User: The target is a STAS domain-containing protein.

Target sequence: MIDIVTCDDKIVVSFQQDINFETSRVMEETIQSQPWDTSHLQIDLSAVRFIDSSGVRLLISWLYPLKDRMRIEMTGVSAPIKHILSICQLDQFVDIK

Starting minibinder sequence: SGERRRIVREEKDYFYELAEIFHKFLKARFGPDNPQLIETHKKAVKMIAEHANSIAGVHLFFGVYLELLEEFLANN

Computed backbone of the complex, before any changes:
Amino acid sequence: MIDIVTCDDKIVVSFQQDINFETSRVMEETIQSQPWDTSHLQIDLSAVRFIDSSGVRLLISWLYPLKDRMRIEMTGVSAPIKHILSICQLDQFVDIK
Amino acid sequence: SGERRRIVREEKDYFYELAEIFHKFLKARFGPDNPQLIETHKKAVKMIAEHANSIAGVHLFFGVYLELLEEFLANN
């Protein structure tokens, strides 16, 4: 569901499925099992075509506590998803490419 | 069916939490006394109470809520 790669002082998280009601519980379990000890978190959303309210909740609950500890960047974000995340104010603490 | 009702209640509770988070973010950007923001929040809470009572309703309401937020942002 998600792939986590640590390289030097950077963690790359690649979401392999849409982030929604059906997938978010398993994704949350994986996210909560990690210490997130890095200065740079890069989130690859290139395989994500759809996100719902459960997905937005997951992203906020994960990333908001980290915002003052590290640089957070999202890559491969489709225009529709970037729009949703911007409405939801994630662009205020995440660099959405 | 009891499991689905519990899941719906959990998702509804997360919607209320999400609405409060968005309200807090927007108050910090646009001021706590912005009348459009106050009205948008009141509408969101009312719509959650009235319409987010099934899994399908939760998904439909998210789209409507995004439209409300987008309208606020376009006007402020």

Reply: Every structure and binding effect discussed here is a computational prediction, not a measurement.

User: In the first trial, do the binder mutations I55→T, F62→M and L73→V help or hurt?

Reply: They are predicted to hurt badly, so the starting design remains the baseline. All three lie on helix 3, where F62 rests against the target's D52, S53 and V56, L73 grazes its I87 and Q89, and I55 makes no lasting contact. The variant cannot be placed reliably. Losing the aromatic ring is a plausible cause, but that change is not isolated.

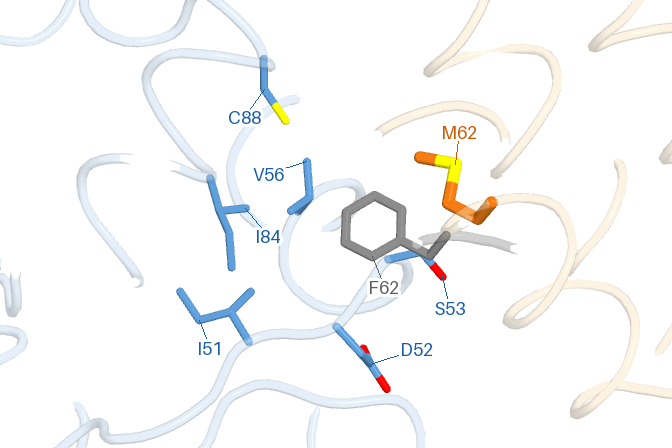
F62→M beside target D52, S53 and V56, with the old side chain gray, the new one orange and target residues blue. Dashes in these pictures mark polar contacts in a single prediction; the text goes by what most predictions agree on, which may be fewer bonds.

User: How does R29→K affect the bound state?

Reply: The modelled bound state is destabilised, and the baseline stays. R29, on helix 1, hydrogen-bonds to target Q89 and lies against Q92. The lysine variant has no dependable pose. Lysine keeps the charge, so this particular design may rely on arginine's reach and hydrogen bonding.

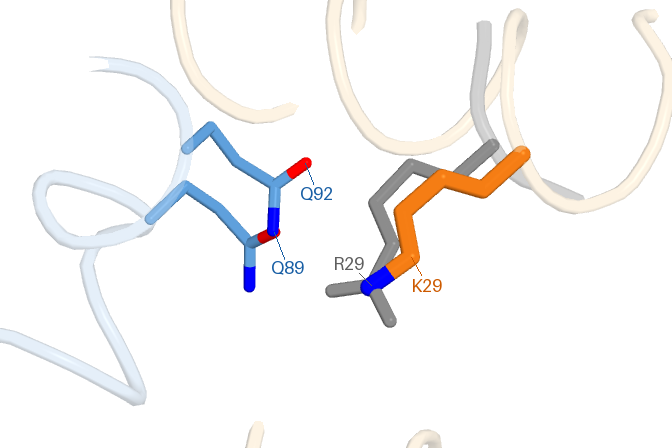
R29→K near target Q89 and Q92.

User: Rate F22→I with R29→L and H59→L: helps, hurts, or neutral?

Reply: Hurts, by a large predicted margin, so none is kept. In the baseline, F22 touches target I60 and C88, R29 bonds to target Q89, and H59 brushes target F21. Leucine cannot supply R29's hydrogen bond, but the variant's placement is uncertain and the blame cannot be divided.

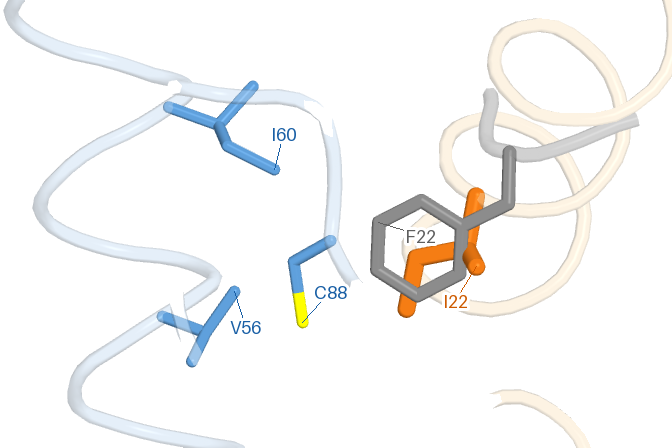
F22→I with target V56, I60 and C88, the variant overlaid on the baseline pose.

User: Do E11→K, L66→F and E70→N together help or hurt?

Reply: They hurt predicted binding severely and are dropped. The binder's E11 and E70 hydrogen-bond to target S54 and H83 respectively, while its L66 sits against target I84 and I87. The mutations reverse one charge, remove another and add bulk. No trustworthy pose emerges to show which matters.

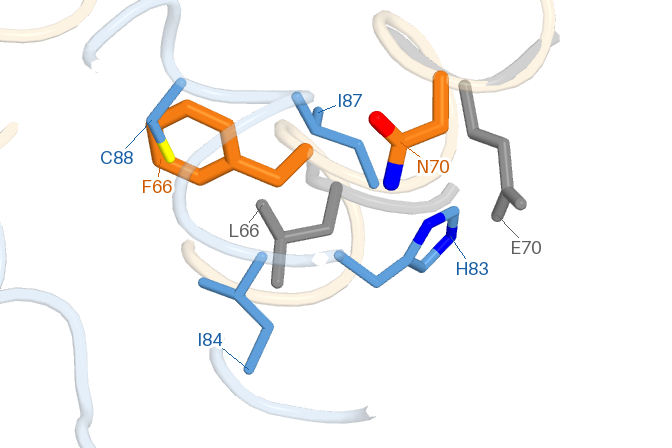
L66→F and E70→N near target H83, I84 and I87, superimposed on the baseline pose.

User: What does Y14→D do to the bound state?

Reply: Its computed stability is about the same, so the baseline keeps tyrosine. Y14, on helix 1, leans on target R57. Aspartate preserves that contact and forms salt bridges with target R25 and R57, while binder L18 gains contact with target V56. The cost of stripping water from the charges may offset the new attraction.

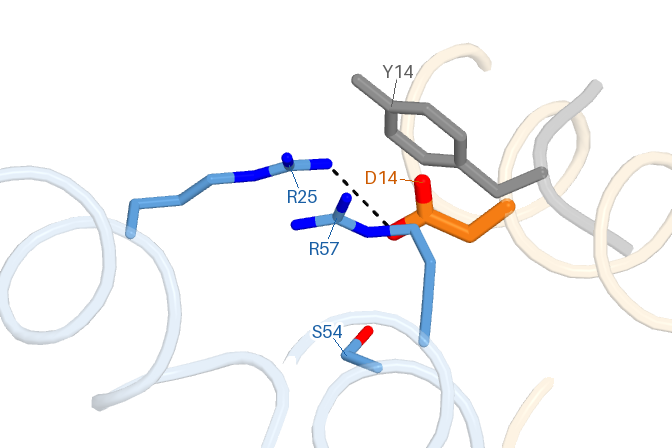
Y14→D among target R25, S54 and R57.

User: How would you rate E70→R: helpful, harmful or neutral?

Reply: Harmful in the prediction, so glutamate stays. E70 hydrogen-bonds to target H83 and touches I87, whereas the arginine variant finds no convincing placement. A longer, positive side chain that cannot accept a hydrogen bond probably suits this histidine less well.

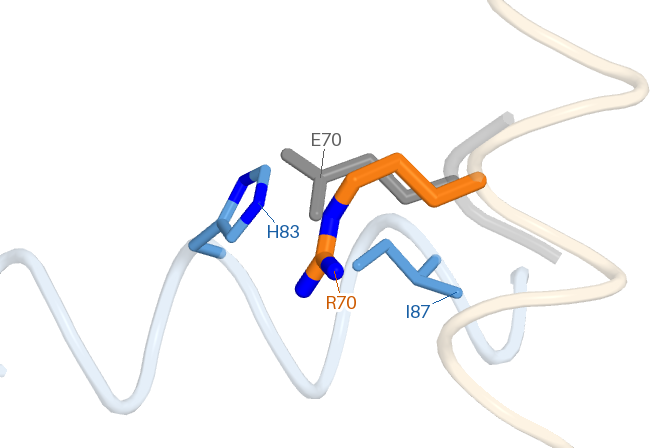
E70→R beside target H83 and I87.

User: Does F15→Y help or hurt?

Reply: It is expected to hurt and is not kept. F15, on helix 1, lies against target S53. Tyrosine adds only a hydroxyl, which might lack room or a bonding partner, but the new pose is too uncertain to tell.

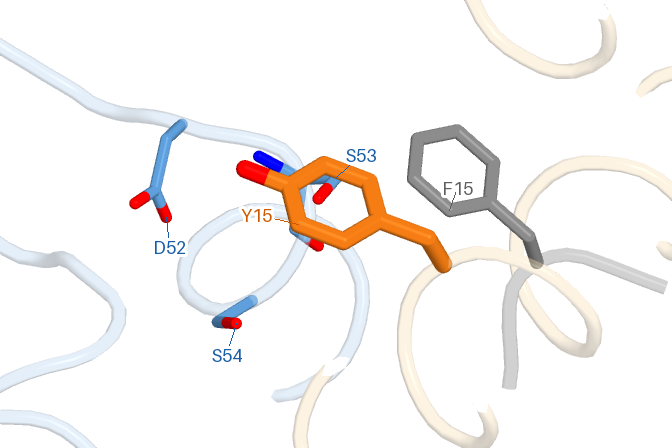
F15→Y with target D52, S53 and S54, the variant overlaid on the baseline pose.

User: How would you characterise the impact of E11→M, Y14→D and F25→I on the bound state?

Reply: It is greatly stabilised in the model, and this variant becomes the baseline. All three lie on helix 1. M11 trades a hydrogen bond to target S54 for nonpolar contact with target F21. D14 now bonds to that serine and forms salt bridges with target R25 and R57. I25 still meets target Y64 and Q89 but exchanges F93 for I60.

Elsewhere, binder E10 gains target F21 and R25, and binder L18 reaches target R57, while binder F15 eases away from target S53. Since Y14→D alone is neutral, the gain seems to need at least one of the other mutations.

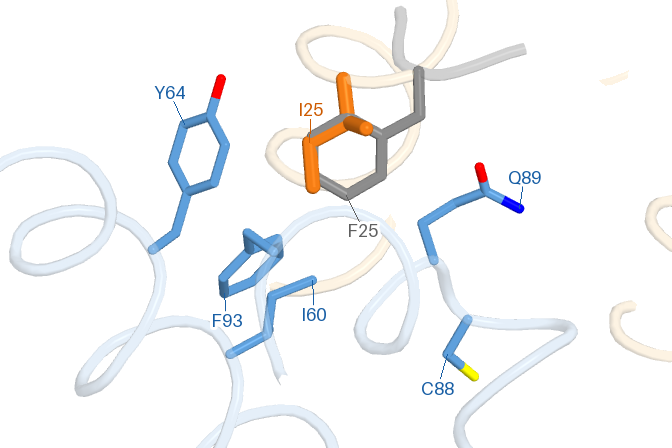
F25→I among target I60, Y64, Q89 and F93.

User: Rate F15→W on this baseline: helps, hurts, or neutral?

Reply: Hurts, with a large predicted loss, so F15 stays. Phenylalanine only skims target S53. Tryptophan presses against it, but binder D14 loses target S54 and binder E10 loses target F21. The bigger ring may nudge helix 1 out of place, consistent with tyrosine also faring worse.

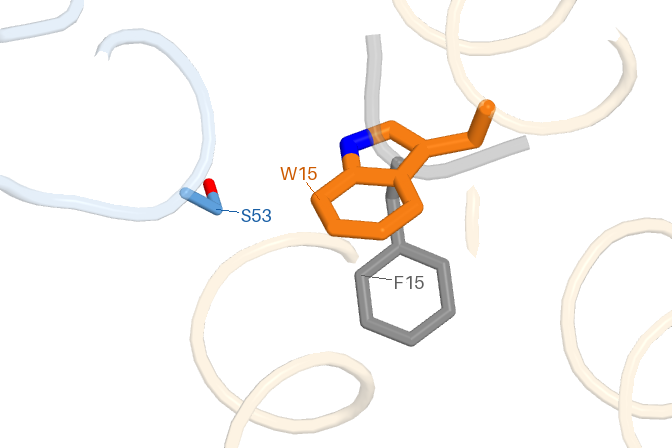
F15→W next to target S53.

User: Do M11→T, K24→V and I25→R help or hurt?

Reply: They hurt computed binding greatly and are discarded. T11 still touches target F21, but V24 loses target Y64, and the new arginine keeps Y64 while giving up target I60 and Q89. Binder E10 also loses its partners, and binder I21 leaves target S61, though some contacts form elsewhere. A charge at position 25 probably suits this largely nonpolar patch poorly, but it is not tested alone.

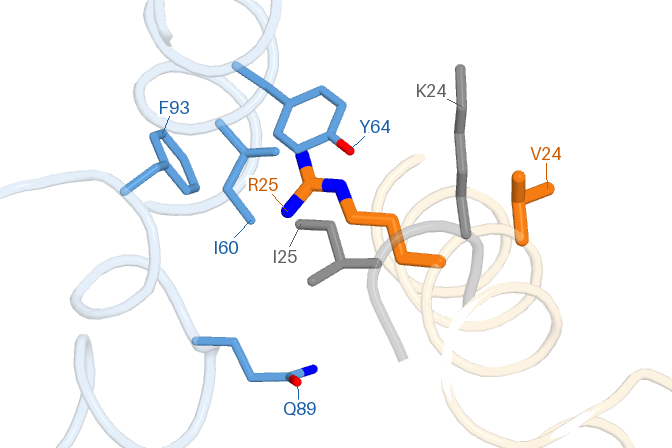
I25→R and K24→V near target I60, Y64 and Q89.

User: What is the impact of I21→L on the bound state?

Reply: It is predicted to be strongly stabilised, and L21 joins the baseline. Both side chains reach from helix 1 to target I60 and S61, and the only addition is binder L18 meeting target V56. The contacts hardly explain so large a gain. Leucine favors helices more than isoleucine does, and its shape may fit more comfortably.

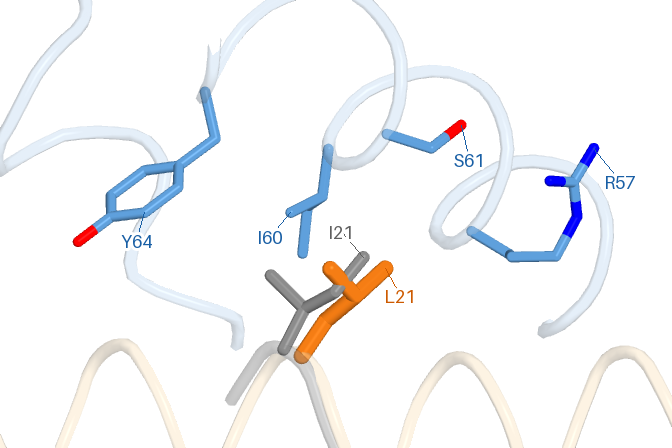
I21→L beside target R57, I60, S61 and Y64.

User: Is the combination of V58→L, F62→N and L66→W helpful, harmful or neutral?

Reply: Very harmful, as modelled, so the baseline holds. On helix 3, position 58 loses its faint contact with target S53. N62 hydrogen-bonds to that serine but gives up the ring's packing against target D52, S53 and V56. W66 spreads onto that surface and leaves target I87, while binder E10 loses its salt bridge to target R25. The rearranged packing seems a poor substitute, though no single mutation can be blamed.

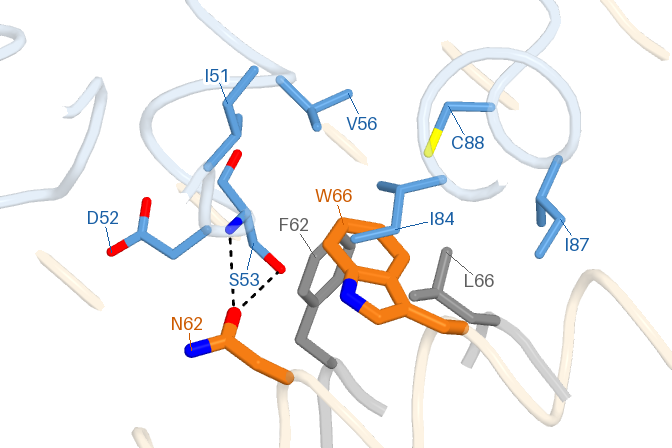
L66→W and F62→N with target D52, S53, V56, I84 and I87.

User: Does F22→V help or hurt?

Reply: It helps predicted binding and is carried forward. F22, on helix 1, touches target V56, I60 and C88, and valine keeps only C88. Meanwhile, binder I25 gains target F93, and binder F62 shifts from target V56 to I84. The smaller side chain may let its neighbours settle more favorably.

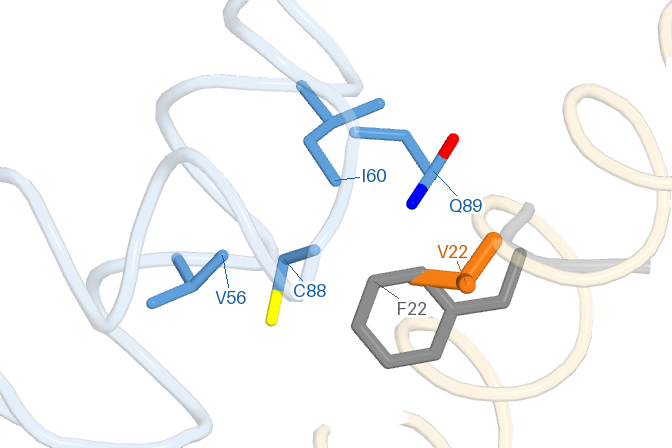
F22→V near target V56, I60 and C88.

User: How does the bound state respond to K24→Q, H59→N and L66→F?

Reply: It is destabilised in the prediction, and none is adopted. Q24 loses target Y64, and N59 only grazes target D52, where histidine rests. F66 keeps target I84 and I87 and adds H83. Helix 3 gains other contacts too, while binder F15 loses target S53. The losses may outweigh the gains, or the ring may be too bulky.

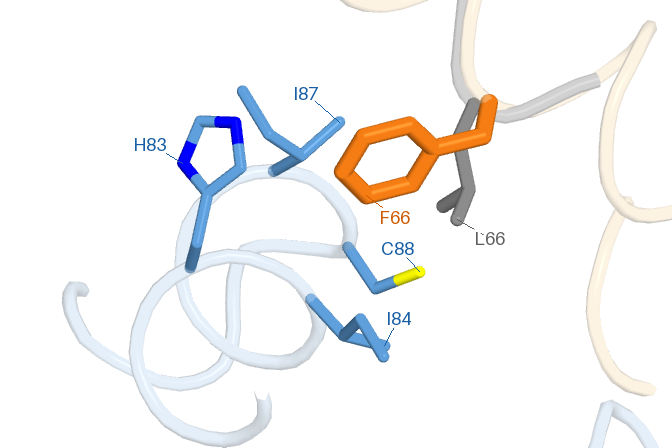
L66→F beside target H83, I84 and I87.

User: Rate R29→K on the current baseline: helps, hurts, or neutral?

Reply: Neutral, as computed, so arginine stays. Lysine still lies against target Q92 but drops the hydrogen bonds to Q89 and Q92. The same mutation hurts the starting design, which suggests that a better-fitted interface depends less on this position's hydrogen bonding.

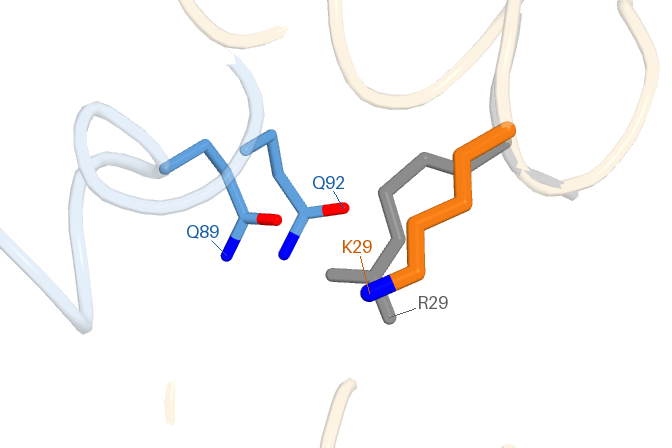
R29→K with target Q89 and Q92.

User: Do E10→W, L18→N and R29→D help or hurt?

Reply: They are predicted to hurt heavily, leaving the baseline unchanged. E10 pairs with target R25, L18 nestles against target S53, V56 and R57, and R29 bonds to target Q89 and Q92. The variant has no reliable pose. Removing the acid, making a central residue polar and swapping arginine for a short acid could each contribute.

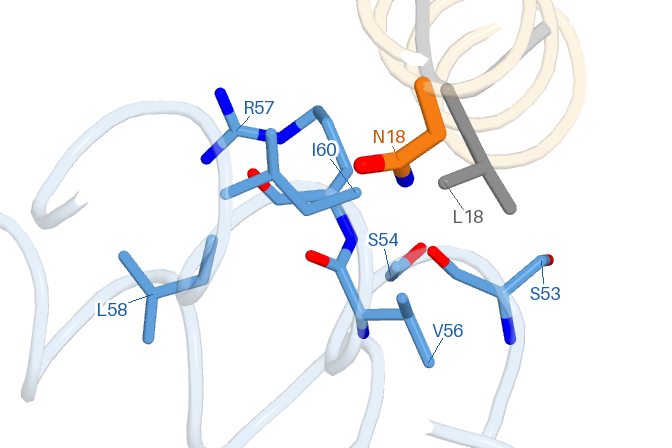
L18→N among target S53, V56 and R57, superimposed on the baseline pose.

User: How would you characterise the effect of F62→K on the bound state?

Reply: The modelled complex is destabilised, so F62 remains. Its ring covers target D52, S53 and I84, whereas lysine merely brushes target F50, I51 and I84. Binder F61 moves onto target D52, S53 and V56, and binder H59 loses D52. This surface appears to prefer a broad nonpolar ring to a flexible charge, despite the nearby aspartate.

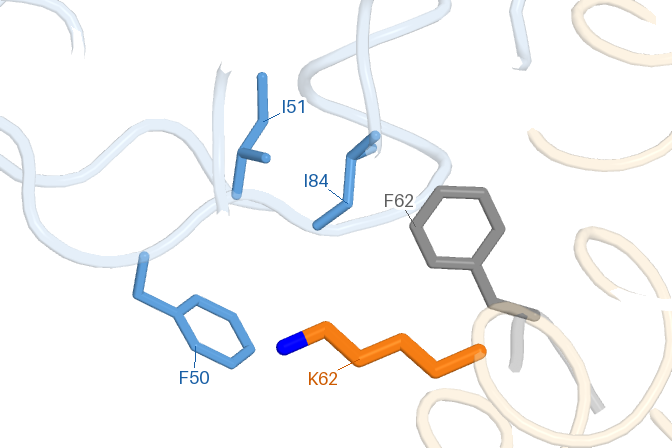
F62→K near target F50, I51 and I84, with the baseline binder overlaid on the new pose.

User: Would you rate K24→Y helpful, harmful or neutral?

Reply: Neutral for predicted binding, so lysine is retained. Both side chains lie against target Y64, and the ring apparently offers little beyond what lysine's long carbon chain provides.

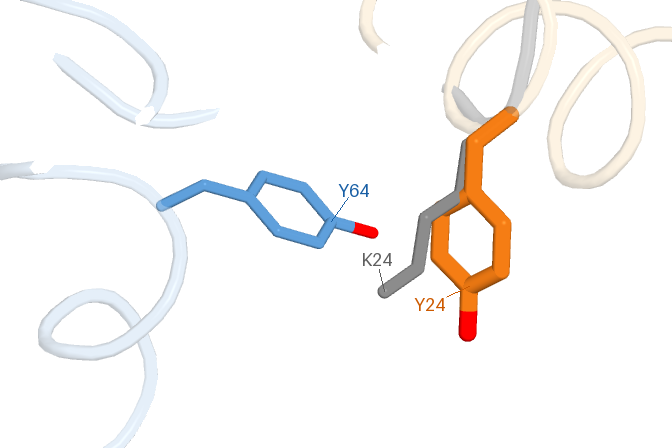
K24→Y beside target Y64.

User: Which design is best overall?

Reply: The one carrying E11→M, Y14→D, I21→L, F22→V and F25→I, which is predicted to bind far better than the start, with a confidently modelled interface.

Its sequence: SGERRRIVREMKDDFYELAELVHKILKARFGPDNPQLIETHKKAVKMIAEHANSIAGVHLFFGVYLELLEEFLANN

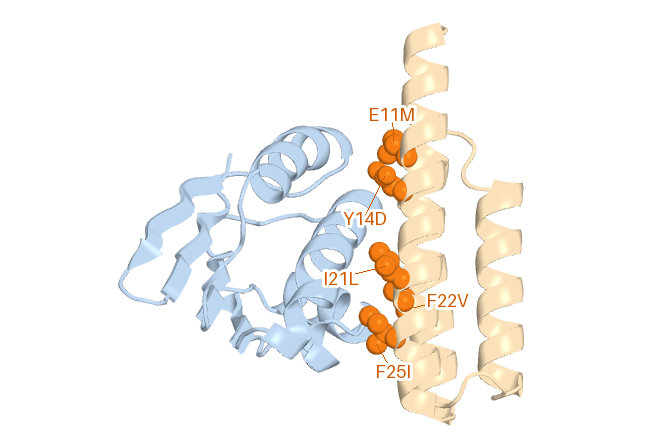
The whole final complex, with the target pale blue, the binder pale orange and side chains that differ from the start as orange spheres.

User: What does this target want from a binder?

Reply: Along helix 1, the predictions favor a design with acids facing the target's R25 and R57, here E10, D14 and E17, combined with moderately sized nonpolar side chains. I7 and M11 meet target F21, L18 meets target V56, L21 covers target I60 and S61, V22 touches target C88, and I25 reaches target Y64 and F93. Only L21 and V22 show gains as single mutations. Position 24 accepts lysine or tyrosine, and arginine is the safer choice at 29.

On helix 3, they favor keeping H59 by target D52, aromatic F62 over target S53 and I84, leucines at 66 and 69 against target I87, and E70 by target H83.

They disfavor rings larger than phenylalanine at 15 and a positive charge at 62 or 70. Extra bulk at 66, a polar residue at 18 and a charge at 25 also look risky, though that evidence comes only from combined mutations.